Researcher: How does a binder cover a patch of aromatic side chains while also satisfying the acids and bases scattered around it? That is the problem at this site on peptide-methionine (S)-S-oxide reductase from Flavobacterium.

The target sequence is: MDTTIKKAGFGGGCHWCTEAVFASLKGVVSVAQGWIAGSGENDSFSEGVVIEYDTQTINLQTLIAVHLYTHSATSLHSMRGKYRSAIYTFNDEDIALGESAIAELQNNFEDAIITKVLPFSEFTLSKEEQLNYYYSDTQRPFCETYINPKLRVILKQFADVADDAKLQHLKSMRYI

The starting nanobody is: EVQLVESGGGLVQAGGSLRLSCVASGIDIEDDLLAWYRQPPGNERDWVATIRDEYIIYADSVKGRFTVSRDNAKNTLYLQMNSLEPEDTATYYCWDEIRNIWGQGTLVTVSS

Predicted structure:
């Protein structure tokens, strides 16, 4: 039973945005939103999520594709210390899968993907009041301006893994 | 305990400027989503602006005239209001959106 559930970490934008993206996918069983660290020079905490996903429903390669299309995966901007662009792996096999997935997706991006595949080191959960930000009130100005466009990418380009029940409120807005 | 305290309101002539401050305690505003709202006399609260890091959004009615900013070292949120109009008359509130905590408000009156 538990052998079908795996962990992965993701960072690259504010952790409320990242939380909403992964919470909107079929097969993502849980999303822990907080601060995440890799090792070595990437051992500082950065905003991110740790997810659990059902490998029978969605695979790591699809999760990585969703992540790359829903944050600025080719930009080395000044906030990258706080918003490190990374995929955090919990085992050695996923390092190779992650690097291969990025390499295959590079052709879809005009600039070099700067997203790193990093071994997971540590995670600190956000305070309870910060959790489930998007789905606690989807009509907030922040949700409309910065999160909804990312979720529309899911509906348009990843429809087969989009959680339609959670995304119903955006379907009438897909064509505007 | 989390507290937000607004200041800087007052009476100003149309076309003038004011800067409002919101001093936060009990939280670190650097990692927070903060907003300005205003309540015109006899009306409901209207959203003015939202800020977290470089994520900044303005209501259409104030865009180009109002600027939100913050000073993380002082744990203070600012609202710079320029080209004020009588329709900007309201009590202005600072709001911590995550915790649903409001300040007490500061009154801005714009006279013609």
């Amino acid at each position: 039973m538990d052998t079908t559930i795996k962990k992965a970490g993701f960072g690259g934008g504010c952790h409320w945005c990242t939380e909403a993206v992964f919470a909107s996918l079929k097969g993502v069983v849980s999303v822990a939103q907080g601060w995440i660290a890799g090792s070595g020079e990437n051992d500082s905490f950065s905003e991110g999520v740790v997810i659990e996903y059902d490998t029978q429903t969605i695979n790591l390669q699809t999760l990585i594709a969703v992540h790359l299309y829903t944050h600025s995966a080719t930009s080395l901007h000044s906030m990258r210390g706080k918003y490190r662009s990374a995929i955090y792996t919990f085992n050695d096999e996923d390092i190779a899968l992650g690097e291969s997935a990025i390499a295959e997706l590079q052709n879809n991006f005009e600039d070099a993907i700067i997203t790193k595949v990093l071994p997971f080191s540590e995670f600190t959960l956000s305070k309870e009041e910060q959790l489930n930000y998007y789905y606690s009130d989807t009509q907030r100005p922040f949700c409309e301006t910065y999160i909804n466009p990312k979720l529309r990418v899911i509906l348009k380009q990843f429809a087969d893994v989009a959680d339609d029940a959670k995304l119903q409120h955006l379907k009438s807005m897909r064509y505007i | 305990e989390v507290q937000l305290v607004e200041s800087g309101g007052g009476l100003v002539q149309a076309g003038g400027s004011l800067r409002l401050s919101c001093v936060a305690s009990g939280i670190d505003i650097e990692d927070d989503l903060l907003a300005w709202y205003r309540q015109p006399p006899g009306n409901e609260r209207d959203w003015v602006a939202t800020i977290r890091d470089e994520y900044i959004i303005y209501a259409d009615s104030v865009k180009g005239r109002f600027t939100v900013s913050r000073d993380n070292a002082k744990n203070t949120l600012y609202l710079q209001m320029n080209s004020l109009e009588p329709e900007d008359t309201a009590t202005y509130y600072c709001w911590d959106e995550i915790r649903n905590i409001w300040g007490q408000g500061t009154l801005v009156t714009v006279s013609s």

Modeller: All structures and binding changes here are computed from modelled interfaces, not measured. Numbering runs sequentially along each chain, without an antibody scheme. At the start, binder L33, Y55 and I57 cover an aromatic patch that includes target W16, F142 and Y146. Binder R52 pairs with target E47, while binder D31 and D53 pair with target K82 but also lie near that same acid.

Researcher: Does the binder change D32→N/L33→D/E54→R help or hurt?

Modeller: It hurts badly in the prediction. In the starting binder, D32 has no steady partner, L33 rests against target W16, Y133 and F142, and E54 touches target M79. The variant cannot be placed reliably. Putting a charge against aromatic rings is a plausible cost, but the replacements are not separated.

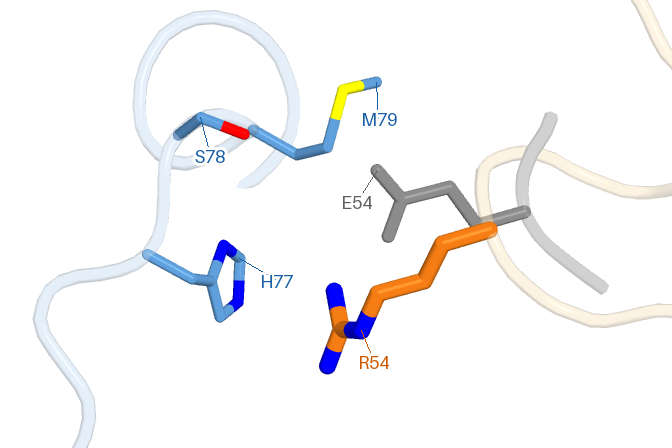
E54→R beside target H77, S78 and M79, with the old side chain gray, the new one orange and target residues blue. Only one of the repeated predictions is pictured each time, with dashes for its possible hydrogen bonds; the text follows the consensus of the predictions, so the two can differ.

Researcher: Does L33→F/Y55→N raise, lower or preserve predicted binding?

Modeller: It lowers it. Binder Y55, in CDR2, hydrogen-bonds to the backbone of target C14 and nestles among target Y83, F142 and Y146. Small, polar asparagine probably cannot fill that space, although without a trustworthy structure the larger ring at binder position 33 may share the blame.

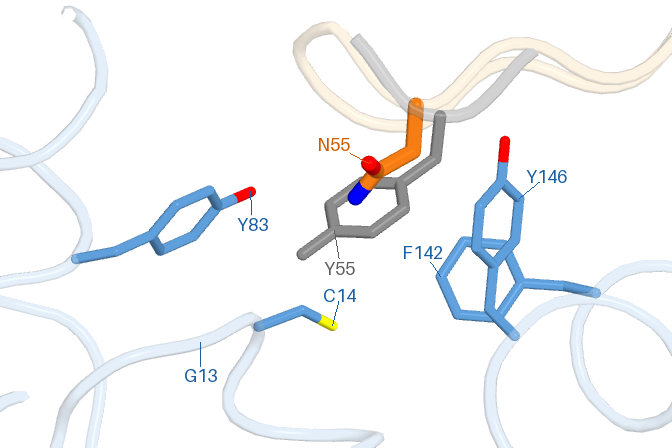
Y55→N with target C14, Y83, F142 and Y146.

Researcher: With R52→I/D53→S, does the binder hold on any differently?

Modeller: Yes, it is predicted to lose much of its hold. Binder R52 and D53 form salt bridges with target E47 and K82 respectively, and both hydrogen-bond to target Y83. The new arrangement is uncertain, but neutral side chains cannot keep either bridge, which may explain the loss.

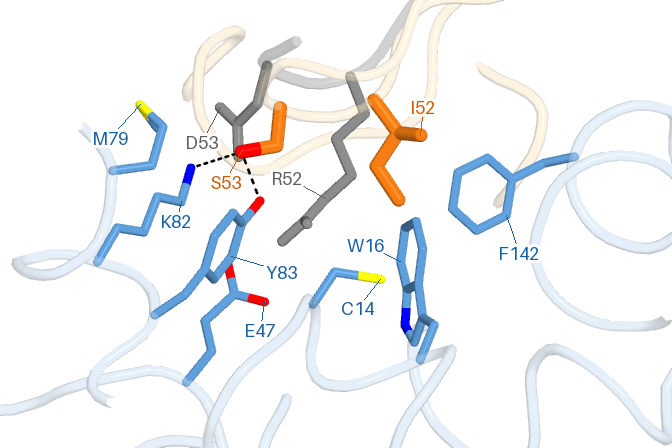
R52→I/D53→S with target W16, E47, K82 and Y83.

Researcher: Is the binder worse after L33→F/I56→L/I57→L?

Modeller: Yes, it is modelled to bind worse. Binder F33 and L57 keep their predecessors' neighbours, but position 56 loses its backbone hydrogen bond to target Y146. Binder R52 and Y55 also lose hydrogen bonds to target Y83 and C14. These conservative changes in shape may nudge CDR2 out of alignment.

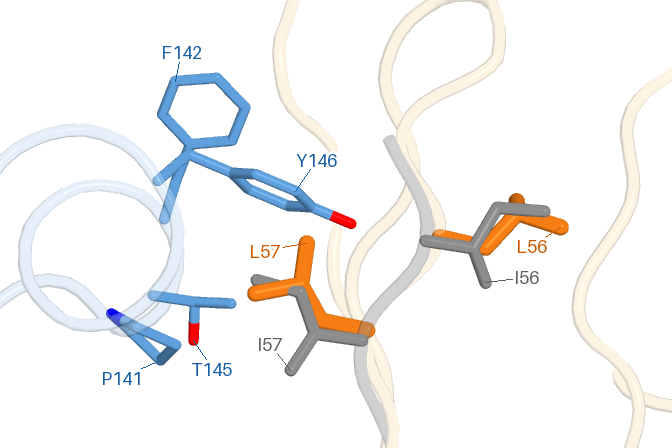
I56→L/I57→L with target P141, F142, T145 and Y146.

Researcher: Does I57→Y alone sacrifice predicted strength?

Modeller: Yes, predicted strength falls. Binder I57 fits against target P141, F142, T145 and Y146, and with tyrosine no dependable placement emerges. Since this replacement comes alone, a reasonable inference is that the ring is too bulky here.

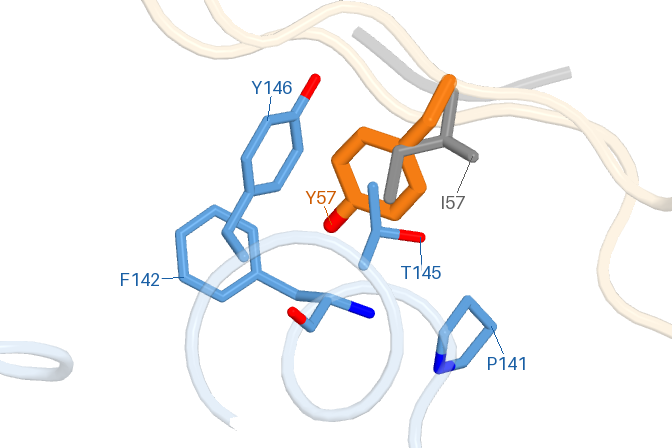
I57→Y with target P141, F142, T145 and Y146.

Researcher: In CDR3, does E97→D/I98→Y help or hurt?

Modeller: Neither, by prediction, so the starting design remains the current lead. Binder E97 has a salt bridge to target R140 and a hydrogen bond to target Y133, and the shorter aspartate makes neither. Binder I98 lies against target W16, E129, Q130 and Y133, whereas tyrosine keeps only Q130. The contacts do not explain why these losses are tolerated.

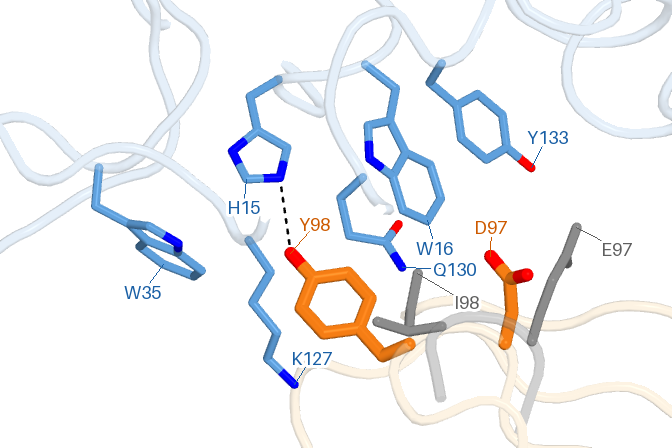
E97→D/I98→Y with target W16, Q130 and Y133, the old binder superimposed on the new pose.

Researcher: Does D31→F raise, lower or preserve binding?

Modeller: It raises predicted binding and becomes the current lead. In CDR1, the aspartate pairs with target K82 but sits near the like charge of target E47. Phenylalanine instead lies against target W35 and K82, so the gain probably comes from relieving repulsion and adding nonpolar contact. Binder D32 and R52 also gain hydrogen bonds to target Q130 and H15 respectively.

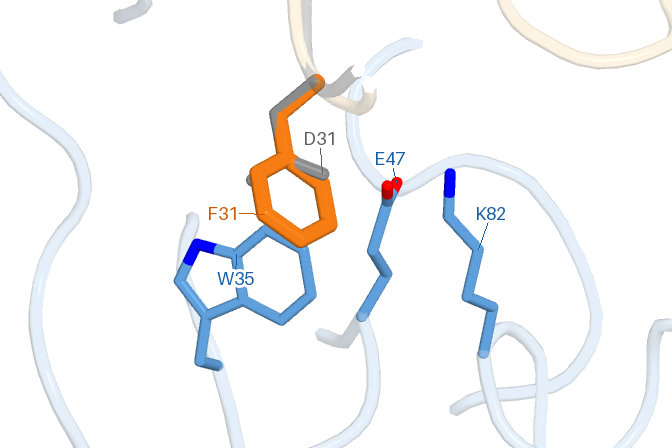
D31→F with target W35, E47 and K82.

Researcher: If we swap in F31→M/L33→V/I57→Y, does the hold change?

Modeller: Yes, the computed hold is far weaker, with no reliable geometry. The binder gives up its ring against target W35, shortens the side chain facing target W16 and F142, and again carries tyrosine at position 57. That tyrosine is unfavourable alone, but the others may contribute.

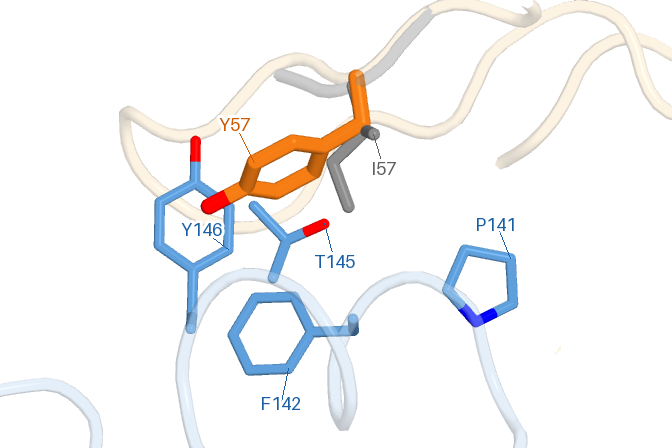
I57→Y with target P141, F142, T145 and Y146, the variant superimposed on the earlier design's pose.

Researcher: Is D32→Y/L33→M/I57→V a worse binder than the current lead?

Modeller: No, it is predicted to bind better, and all three carry forward. Binder D32 offers a hydrogen bond to target Q130, whereas tyrosine bonds to target E129 and leans against both. Binder M33 still covers target W16 and F142, and V57 keeps target P141, T145 and Y146 while giving up F142. The tyrosine's added surface is an appealing explanation, but this step does not isolate it.

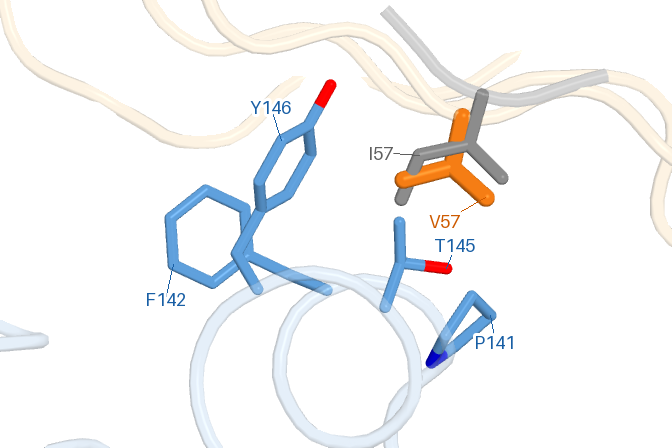
I57→V with target P141, F142, T145 and Y146.

Researcher: Does T50→E/Y55→G/V57→Q sacrifice strength?

Modeller: Yes, a great deal of predicted strength. Binder T50 only grazes target P141, but Y55 and V57 cover the surface around target Y146. Glycine removes a side chain and can loosen the loop, while the other replacements add charge or polarity near nonpolar surface. These remain inferences, because the variant's position is unresolved.

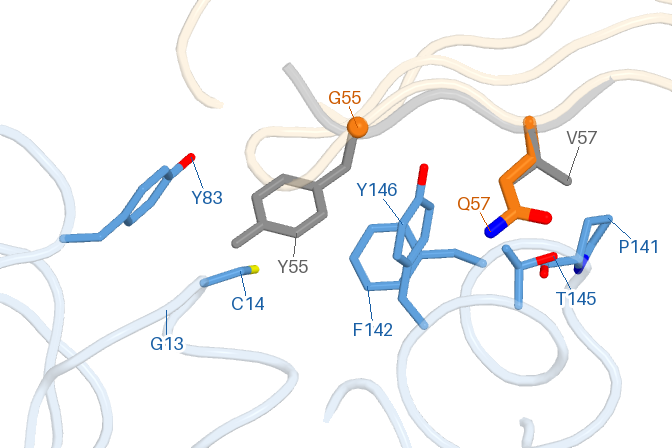
Y55→G/V57→Q with target C14, P141, F142 and Y146, the variant superimposed on the earlier design's pose.

Researcher: Does F31→V/R52→I/Y55→W help or hurt?

Modeller: It is expected to hurt severely. In the current lead, binder R52 touches target C14 and W16, hydrogen-bonds to H15 and pairs with E47. Isoleucine cannot supply those polar interactions. Valine also offers target W35 less surface, and tryptophan may crowd target C14. No convincing complex emerges to distinguish these causes.

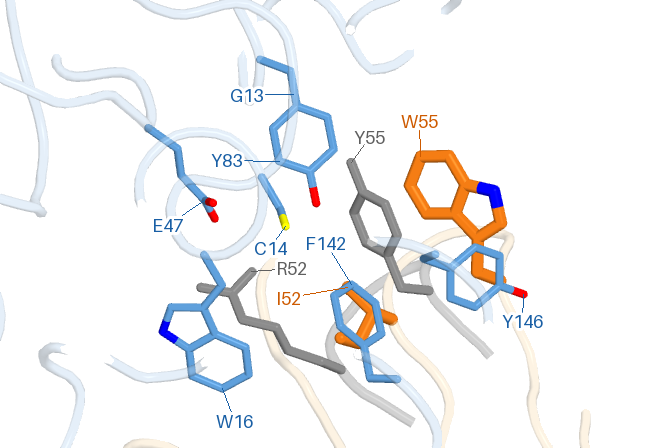
R52→I/Y55→W with target C14, W16, E47 and Y83.

Researcher: Is binding raised, lowered or preserved by D53→L/I56→T?

Modeller: Raised in the prediction, and this becomes the current lead. By now binder D53 lacks its original salt bridge yet remains near target E47. Leucine removes that like charge and settles against target K82 and Y83. Binder T56 keeps the backbone hydrogen bond to target Y146. The visible change is therefore at position 53, though the gain belongs to the pair.

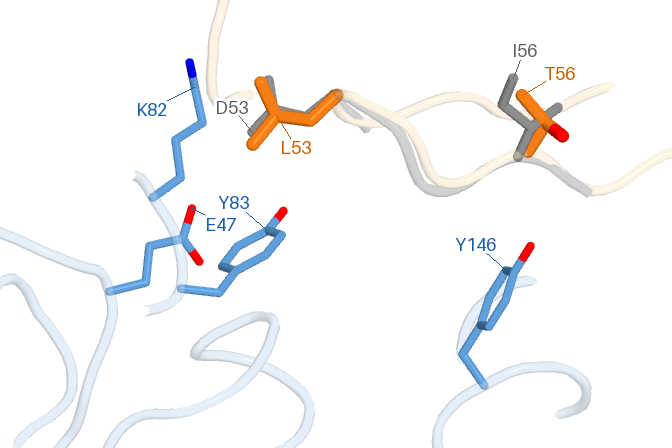
D53→L/I56→T with target E47, K82, Y83 and Y146.

Researcher: Does the L34→M/Y55→M variant hold on any differently?

Modeller: Yes, it is modelled to hold on better, and both replacements stay. Binder position 34 has no steady target contact before or after. Binder M55 keeps target C14, F142 and Y146, but loses target Y83 and the hydrogen bond to C14, so that bond appears dispensable. Flexible methionine may fit more comfortably, but the contacts alone do not explain the gain.

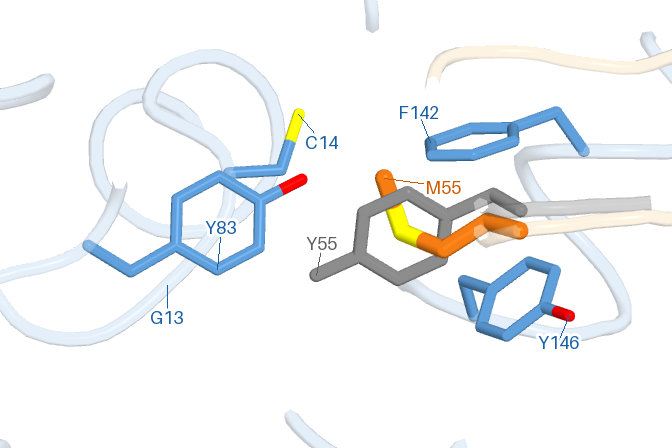
Y55→M with target C14, Y83, F142 and Y146.

Researcher: Is the binder worse after F31→D/M55→F?

Modeller: Yes, predicted binding is worse. Binder F55 keeps methionine's partners and regains target Y83, while D31 gives up contact with target W35 and K82 and returns a negative charge beside target E47. The earlier single replacement at position 31 makes aspartate the likelier cause.

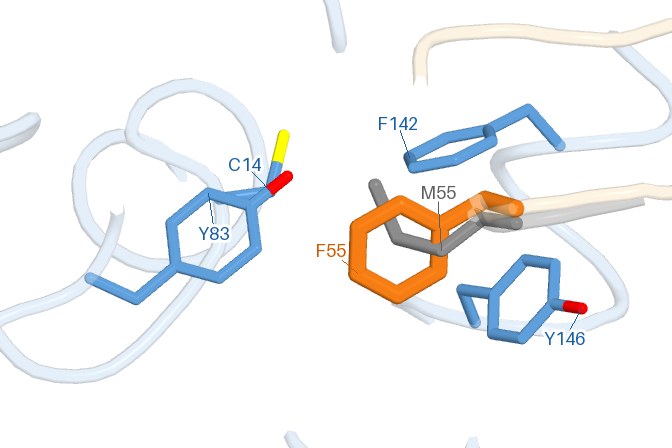
M55→F with target C14, Y83, F142 and Y146.

Researcher: Does Y32→S/L53→F sacrifice strength?

Modeller: Yes, computed strength drops sharply. Binder S32 merely brushes target W16, losing the tyrosine's interactions with target E129 and Q130. Binder F53 meets target M79, K82 and Y83 as leucine does, but neighbouring binder E54 loses its hydrogen bond and packing with target Y83. Either the missing ring or the added bulk could be responsible.

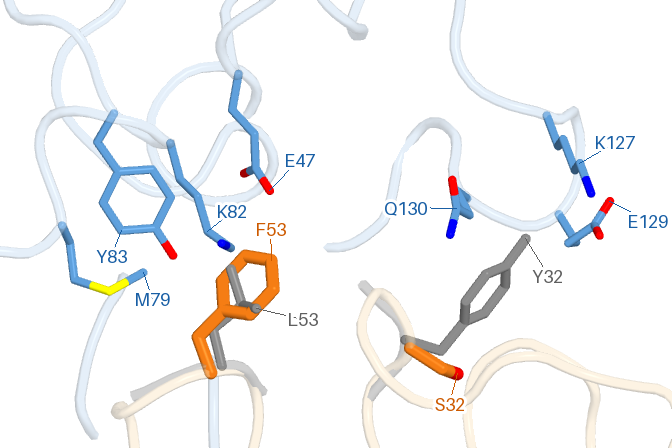
Y32→S/L53→F with target M79, K82, Y83, E129 and Q130.

Researcher: Does R52→Y/E97→T/R99→T help or hurt?

Modeller: It hurts greatly in the prediction, leaving the binding geometry uncertain. The binder loses the charges that pair with target E47 and R140, while its R99 has only a glancing contact with target E129 to lose. Since an earlier step tolerates losing the R140 bridge, suspicion falls mainly on replacing binder R52.

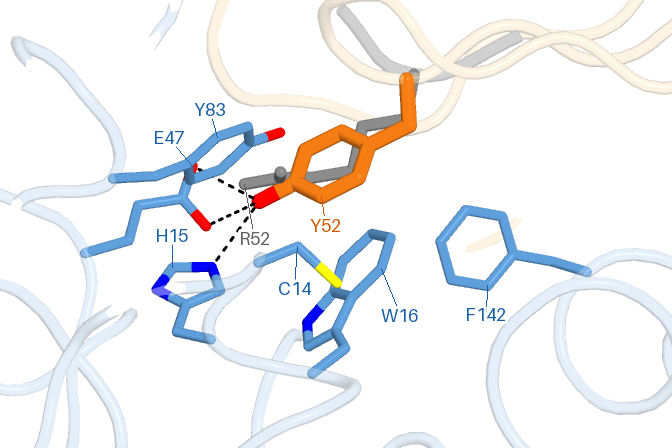
R52→Y with target C14, H15, W16 and E47.

Researcher: Which design comes out best overall?

Modeller: The one carrying D31→F/D32→Y/L33→M/L34→M/D53→L/Y55→M/I56→T/I57→V. It is predicted to bind far better than the start, with a confidently modelled interface.

Its sequence is: EVQLVESGGGLVQAGGSLRLSCVASGIDIEFYMMAWYRQPPGNERDWVATIRLEMTVYADSVKGRFTVSRDNAKNTLYLQMNSLEPEDTATYYCWDEIRNIWGQGTLVTVSS

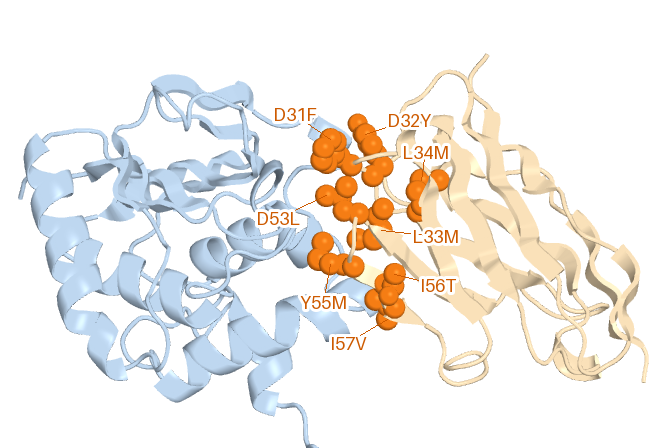
The whole final complex, with the target pale blue, the binder pale orange and side chains that differ from the start as orange spheres.

Researcher: What does this target want from a binder?

Modeller: The predictions favour nonpolar contact around a retained arginine. Binder R52 pairs with target E47, and every variant lacking it fares far worse, though it is never replaced alone. In CDR1, they favour phenylalanine at 31 against target W35 and K82, tyrosine at 32 against target E129 and Q130, and methionine or leucine at 33 over target W16 and F142. In CDR2, they favour leucine at 53 beside target Y83, methionine at 55 beside target C14, a backbone hydrogen bond from 56 to target Y146, and compact valine or isoleucine at 57. Binder E97 and I98 add contacts but seem more tolerant.

They argue against aspartate near target E47 and tyrosine at binder position 57. Less directly, since these come in combinations, they also discourage a charge at binder position 33 and very small or small polar residues at 32 and 55.